User: The target is a bacterial DinB-like domain-containing protein.
Target sequence: MKIASEKLIQDLVERTRININQVKKFNSLSVEILNQKPGSEKWSILECIEHLNLYGDFYIPEISRSIGKSKTESNATFKSGFLGNYFAKTMLPKEKLNKMKTFKDKNPIGSSLDKTTLQRFLTQQVQLLDLLEKAKMVDLNKTKTAISISKWIKLKLGDTFRVVIYHNDRHMVQANKILQ
Starting minibinder: NKEKEKKREEELIKILAKVWDVDEEDIKKMVKEVKEDLSNKSTLQILKALLQVGADINGNEEFAKLVKELQ

This is the structural model for those sequences.
Amino acid sequence: MKIASEKLIQDLVERTRININQVKKFNSLSVEILNQKPGSEKWSILECIEHLNLYGDFYIPEISRSIGKSKTESNATFKSGFLGNYFAKTMLPKEKLNKMKTFKDKNPIGSSLDKTTLQRFLTQQVQLLDLLEKAKMVDLNKTKTAISISKWIKLKLGDTFRVVIYHNDRHMVQANKILQ
Amino acid sequence: NKEKEKKREEELIKILAKVWDVDEEDIKKMVKEVKEDLSNKSTLQILKALLQVGADINGNEEFAKLVKELQ
């Protein structure tokens, strides 16, 4: 995939703002509704959001560190890495992707959750918007980040943002389906 | 030993291509991409890491068994 860097950032900002608005709507629901499970091994709304918080706990500091250490200049064009594009596309919400296995350290089942889970997500999304703004000043191709499941495999910053934000979209769709 | 390692690499590339639903050439491009960042890792090490990542992301039980067998 090849895209103007500004267009990619704009798309990712829009997706993040949509997710912020959705979680603000969840805030009006009772904790009982937010914790309802559609099945014994299925996640509640709060569990979906806490799963995203656990990912943000890794990627927000990692993205921030990578941008801060970057000695690159802005590039008008982003060209997705082969591996990064595969991961980003895999995260997009699709019917079959509901079977995706969750890493053990990112599994929210067994947590005691309340509305502070929603606030933690909202705080993380504001941080993510700030990082997207700062990312305009570095090269999305040459700035690299680690991934949570491998200490030495790195992705282009542009692809890491896509992975994180598409993953947010994925579980936001899952959370909304619980209300239907 | 070098020939044995090359055979293992070829086998892993075929497995990865099948599970990730891409061509074998695509797996080779992924390996080349990772090596540009981490030149101190062998092709076999990179392929095993990609196999583990694929197993963790896809949740494929058959894939997870292959990872265990290759350790």

Advisor: All the structures and binding outcomes here come from computed predictions of the interface, not from measurements.

User: Is swapping the binder's methionine 30 to phenylalanine and glycine 59 to tyrosine neutral for binding?

Advisor: No, it's predicted to be highly detrimental. Met30, on the second helix, lies against the target's Phe82, Leu83 and Tyr86, while Gly59, in a loop, only grazes the target's Lys101. The mutant has no reliable docked position. A rigid ring may not fit where flexible methionine does, but either swap could be responsible. The starting design remains the parent.

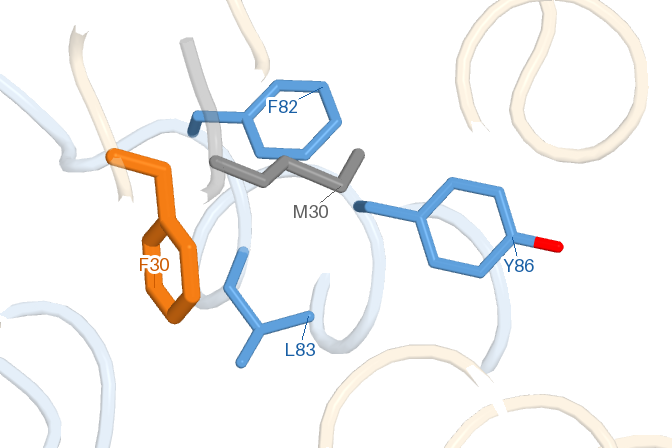
Methionine 30 to phenylalanine beside the target's Phe82, Leu83 and Tyr86, with the old side chain gray, the new one orange and target residues blue. Each close-up shows one of several predicted models, with close polar atoms joined by dashes; the description keeps to bonds found in a majority of the models.

User: Would lysine 29 to glycine help or hurt the interaction?

Advisor: Help, according to the prediction. Lys29, also on the second helix, rests on the target's Phe82. Glycine hardly reaches that ring, and the binder's Asp26 loses its contact there too. These losses don't explain the gain, though removing a charged side chain from beside a hydrophobic ring may play a part. This mutant becomes the parent.

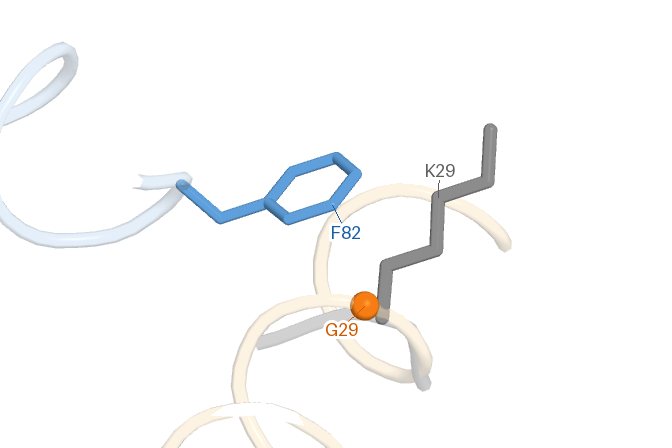
Lysine 29 to glycine, with the target's Phe82.

User: Can you tell me whether glutamate 33 to threonine with alanine 49 to leucine damages the interface?

Advisor: Yes, predicted binding suffers badly. Glu33, on the second helix, fits against the target's Gly81 and Phe82 and hydrogen-bonds to the backbone of Phe82 and Leu83. Ala49, on the third helix, touches the target's Trp152. The mutant cannot be placed with confidence. Threonine may be too short to make those bonds, but the larger leucine could also contribute. Neither swap is kept.

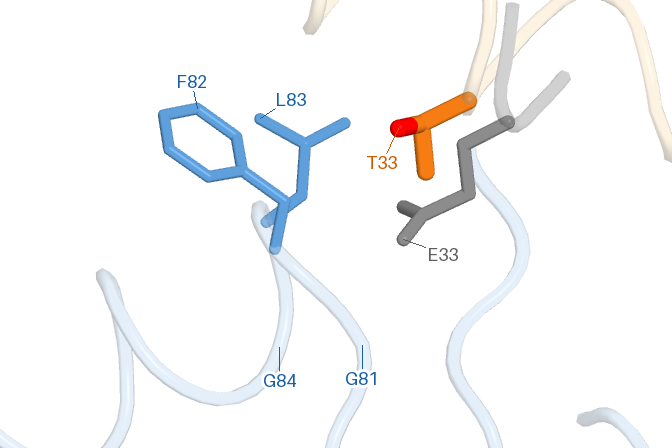
Glutamate 33 to threonine, with the target's Gly81, Phe82, Leu83 and Gly84.

User: With alanine 49 to glycine and aspartate 56 to asparagine, is the binder stronger or weaker than the parent?

Advisor: Neither; it's predicted to bind about equally. Without alanine's methyl group, position 49 only brushes the target's Trp152, and the binder's Gln45 loses touch with that ring. In the loop after the third helix, Asn56 meets the target's Phe103 just as Asp56 does. Neither the methyl nor the negative charge seems essential. The parent stays.

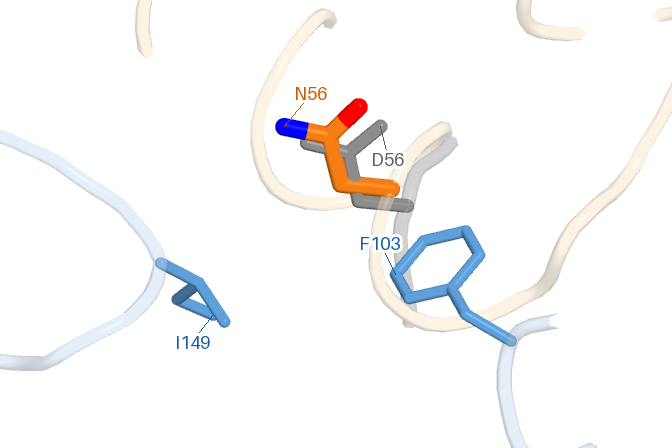
Aspartate 56 to asparagine, with the target's Phe103 and Ile149.

User: Should I expect aspartate 56 to phenylalanine and isoleucine 57 to valine to leave binding intact, or change it?

Advisor: Change it, for the worse, in the prediction. Phe56 keeps the contact with the target's Phe103 and adds Ile149. Next door, Ile57 reaches the target's Phe87 and Ile149, whereas the shorter valine reaches only Phe87. The binder's Met30 also loses the target's Tyr86, and Gln45 loses Trp152. The new ring may not make up for looser packing elsewhere, but the two effects can't be separated. Both swaps are dropped.

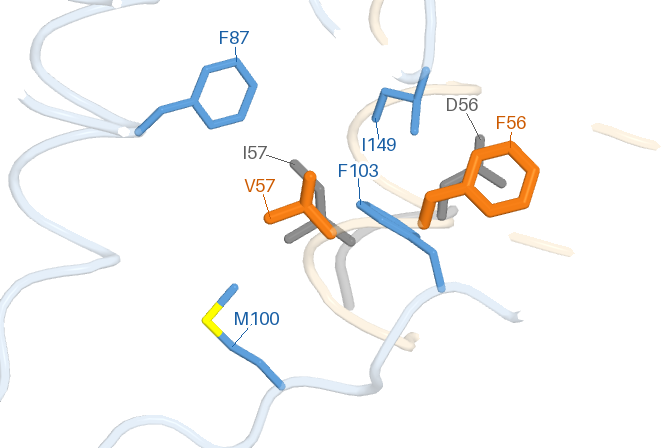
Aspartate 56 to phenylalanine and isoleucine 57 to valine, with the target's Phe87, Met100, Phe103 and Ile149.

User: Is glutamate 33 to leucine, by itself, a neutral change?

Advisor: No, the computed loss is large. Glutamate's contacts with the target's Gly81, Phe82 and Leu83 give way to a complex with no dependable arrangement, and this time one swap accounts for it. A carboxylate can accept hydrogen bonds from exposed backbone NH groups near the start of a helix, which is probably its role here. Leucine's side chain cannot. The parent keeps Glu33.

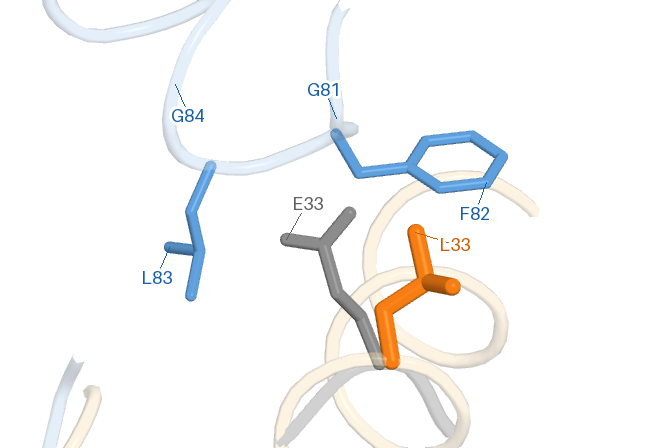
Glutamate 33 to leucine, laid onto the parent's pose, with the target's Gly81, Phe82, Leu83 and Gly84.

User: Would glutamate 33 to serine plus glycine 59 to leucine help or hurt?

Advisor: Hurt, and by a wide predicted margin. Again no trustworthy docking emerges. Serine can form hydrogen bonds but, like threonine, probably cannot reach the backbone of the target's Phe82 and Leu83. Gly59 has only a glancing contact with the target's Lys101 to lose, though leucine there isn't ruled out as a cause. Position 33 appears to need both length and polarity. The parent is unchanged.

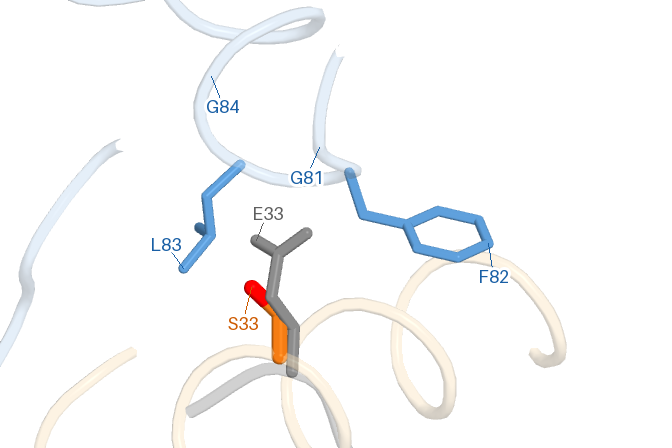
Glutamate 33 to serine, laid onto the parent's pose, with the target's Gly81, Phe82, Leu83 and Gly84.

User: Does lysine 41 to asparagine damage the interface?

Advisor: No, predicted binding holds. Lys41, in the loop between the second and third helices, leans on the target's Trp152, and asparagine does too. The binder shifts, with its Gln45 leaving Trp152 and its Asp56 leaving the target's Phe103. Lysine's charge and length seem dispensable here, but with no gain the swap isn't kept.

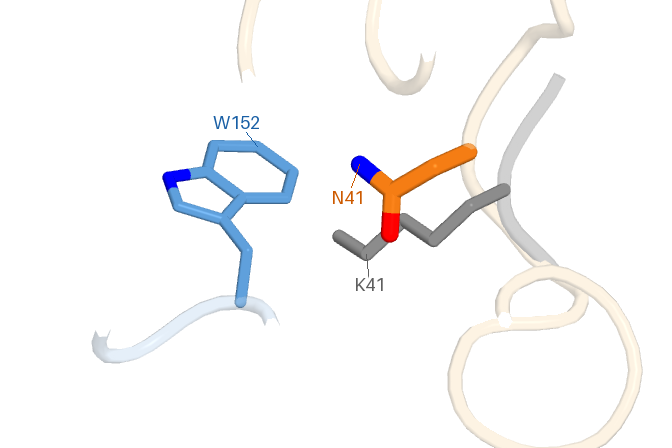
Lysine 41 to asparagine, with the target's Trp152.

User: Which better describes leucine 38 to isoleucine: a stronger binder than the parent, or a weaker one?

Advisor: Neither; the two are modelled as roughly equivalent. In that same loop, leucine and isoleucine both sit against the target's Trp152. The binder's Val34 and Ile46 come into contact with the ring while Gln45 drops away. Trading one hydrophobic shape for another seems to rearrange the packing without improving it. The parent stands.

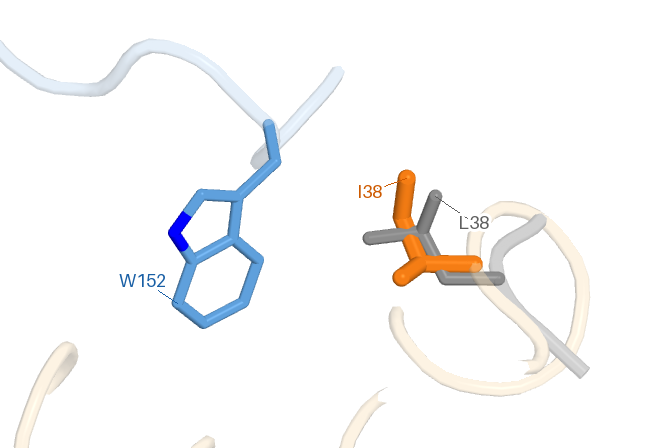
Leucine 38 to isoleucine, with the target's Trp152.

User: Should I expect leucine 38 to asparagine to leave binding as it is, or change it?

Advisor: Change it, for the better, as predicted. Asn38 still touches the target's Trp152, and the binder settles into a different position. Val34 and Ile46 gain the ring and Gln45 loses it, but that also happens with isoleucine, so it can't explain the benefit alone. The polar amide or the repositioning may make the difference. This is the new parent.

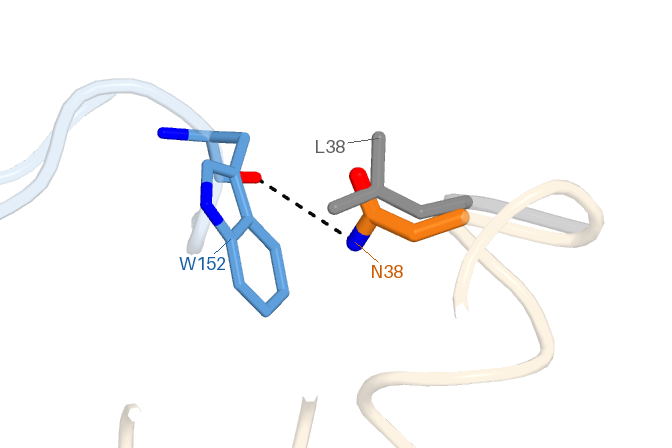
Leucine 38 to asparagine, with the target's Trp152.

User: Is valine 53 to leucine with glycine 59 to leucine neutral for binding?

Advisor: Yes, it's predicted to be neutral. Val53, on the third helix, contacts the target's Phe87 and Ile149, and the longer leucine adds Leu83 and Ile147. The binder shifts, and Leu59 skims the target's Tyr86 where glycine skims Lys101. The wider contact brings no net benefit, so neither swap is kept. That Leu59 is tolerated here points further toward serine as the problem in the earlier pair.

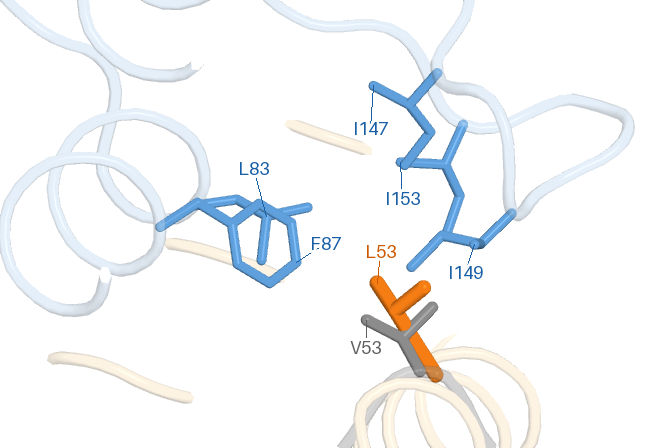
Valine 53 to leucine, with the target's Leu83, Phe87, Ile147, Ile149 and Ile153.

User: Would alanine 49 to isoleucine and alanine 55 to proline help or hurt?

Advisor: Help, the prediction says. Ala49 touches only the target's Trp152, while isoleucine also reaches Ile153. In the following loop, Ala55 has no stable partner, but proline meets the target's Asn98. As the binder shifts, its Val53 gains Ile153 and its Val34 leaves Trp152. The binder's Trp20 loses the target's Phe87 and a backbone hydrogen bond with Tyr86. Fuller hydrophobic packing or a stiffer loop could outweigh those losses, and neither swap can take sole credit. Both enter the parent.

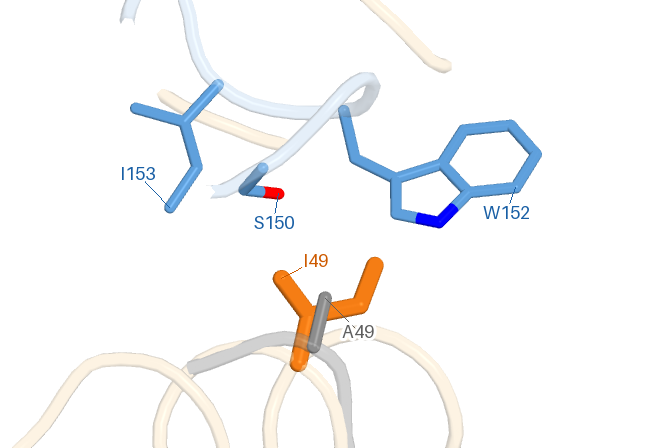
Alanine 49 to isoleucine, with the target's Ser150, Trp152 and Ile153.

User: Can you tell me whether tryptophan 20 to phenylalanine with lysine 65 to glutamate harms the interface?

Advisor: No, binding is expected to hold. Trp20, on the first helix, covers the target's Leu83 and Tyr86, and the smaller ring keeps only Tyr86. The binder's Pro55 picks up Tyr86 as Val22 lets go of it. Position 65, on the fourth helix, has no lasting target contact with either charge. The parent stays.

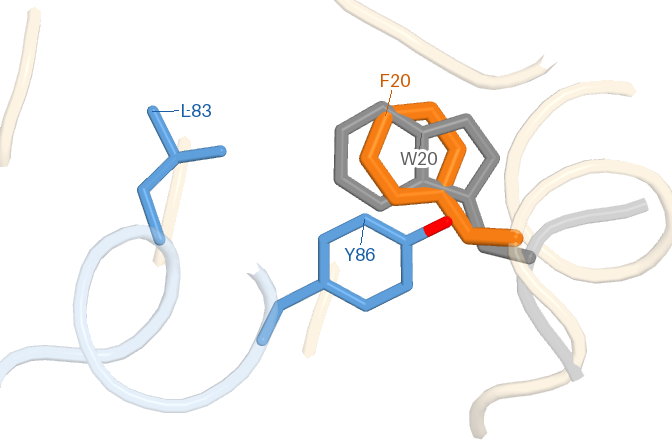
Tryptophan 20 to phenylalanine, with the target's Leu83 and Tyr86.

User: Is tryptophan 20 to phenylalanine alone a stronger binder than the parent, or a weaker one?

Advisor: Neither; predicted binding is about the same. Phe20 again gives up the target's Leu83 and retains Tyr86. A single aromatic ring seems enough here, and the charge reversal at 65 apparently adds little. The parent keeps tryptophan.

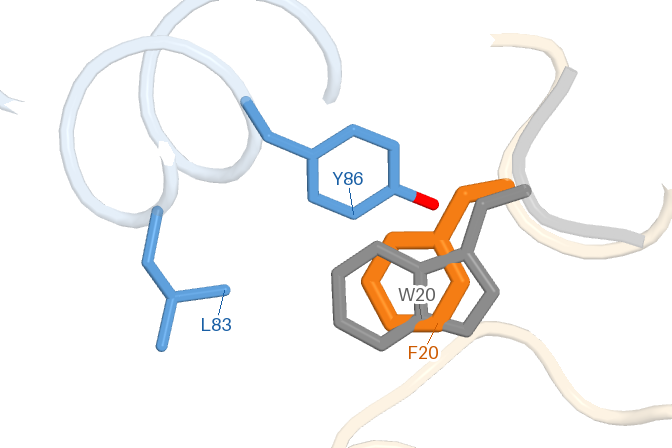
Tryptophan 20 to phenylalanine as a single swap, with the target's Leu83 and Tyr86.

User: Should I expect isoleucine 46 to valine to leave binding intact, or change it?

Advisor: Leave it intact, by the prediction. In the current parent, Ile46 on the third helix no longer makes consistent contact with the target, and valine makes none either. Trimming one carbon seems to matter little, and the swap isn't adopted.

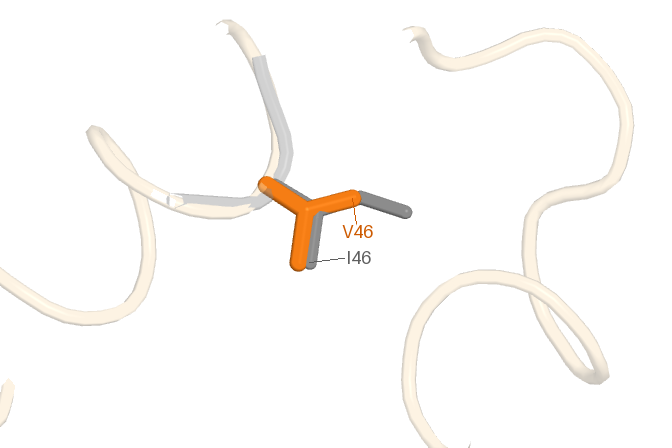
Isoleucine 46 to valine, with no target residue close enough to draw.

User: Is threonine 43 to valine a neutral change?

Advisor: Yes, the computed result is neutral. Valine replaces threonine's hydroxyl with a methyl at nearly the same size, and neither residue engages the target from this spot on the third helix. The parent is unchanged.

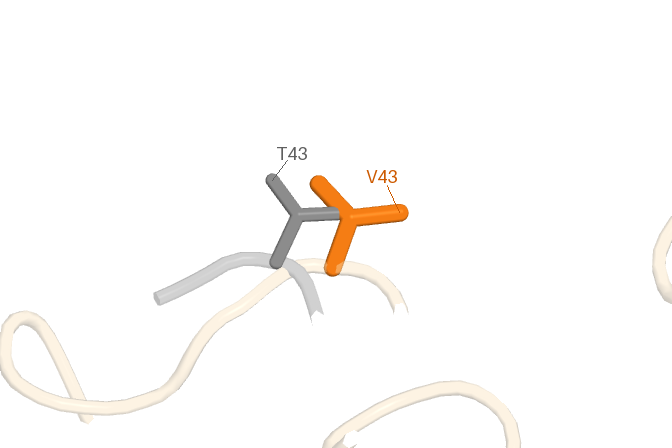
Threonine 43 to valine, with no target residue close enough to draw.

User: Would leucine 12 to glycine together with tryptophan 20 to phenylalanine help or hurt?

Advisor: Help, in the prediction. Phe20 once more keeps the target's Tyr86 and loses Leu83, while the binder's Asn38 regains packing against the target's Trp152. Since Phe20 alone is neutral in this parent, the gain appears to need Gly12, by itself or in combination. Yet position 12, on the first helix, has no steady target contact as either residue. The effect is presumably indirect, and the contacts don't reveal how it arises. Both swaps are kept.

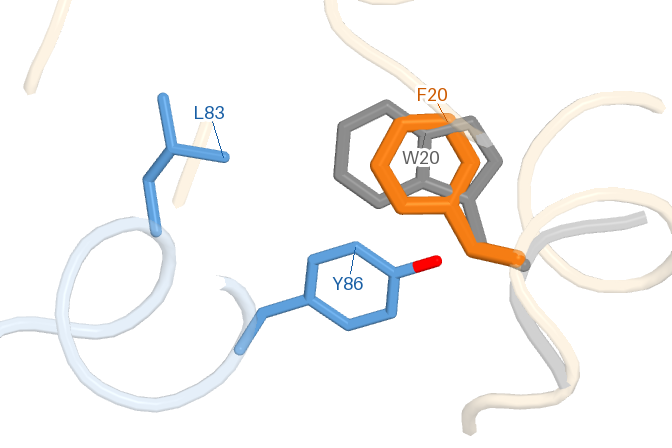
Tryptophan 20 to phenylalanine in the double mutant, with the target's Leu83 and Tyr86.

User: Which design is best overall?

Advisor: That last mutant, which has a confidently modelled interface and is predicted to bind far better than the start. It carries Gly12, Phe20, Gly29, Asn38, Ile49 and Pro55.
Final sequence: NKEKEKKREEEGIKILAKVFDVDEEDIKGMVKEVKEDNSNKSTLQILKILLQVGPDINGNEEFAKLVKELQ

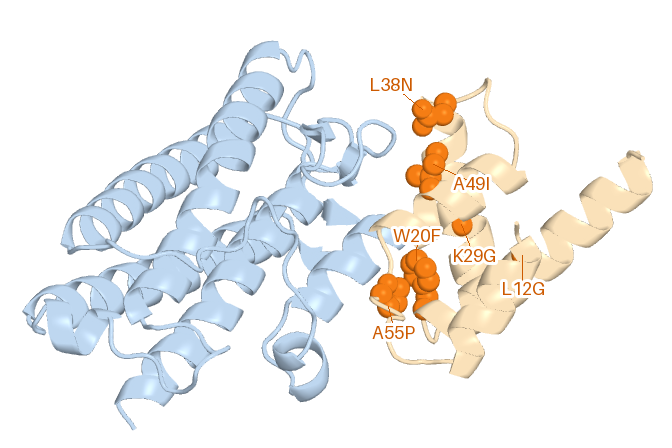
The whole final complex, with the target pale blue, the binder pale orange and side chains that differ from the start as orange spheres.

User: What does this target want from a binder?

Advisor: The predictions favor covering two hydrophobic patches, with polar anchors alongside. At the target's Phe82, Leu83, Tyr86 and Phe87, that means the binder's Met30, Leu50 and Val53, with Val22 and an aromatic ring at 20 against Tyr86. Asp26 touches Phe82, while glycine is preferred to lysine at 29. The clearest requirement is Glu33, long and polar enough to bond to the target's backbone at Phe82 and Leu83.

At the target's Ile149, Trp152 and Ile153, the favored design uses the branched hydrophobic side chains of Ile49 and Val53, with Lys41 against Trp152. Asparagine does better at 38 than leucine or isoleucine, and in the final model it hydrogen-bonds to Trp152's backbone. The binder's Asp37 adds a salt bridge to the target's Lys144.

Above all, the predictions argue against a short or nonpolar residue at 33. They also disfavor Phe30 with Tyr59, and Phe56 with Val57, though only as pairs. Extra bulk at 53 and the swaps at 43, 46 and 65 show no predicted benefit.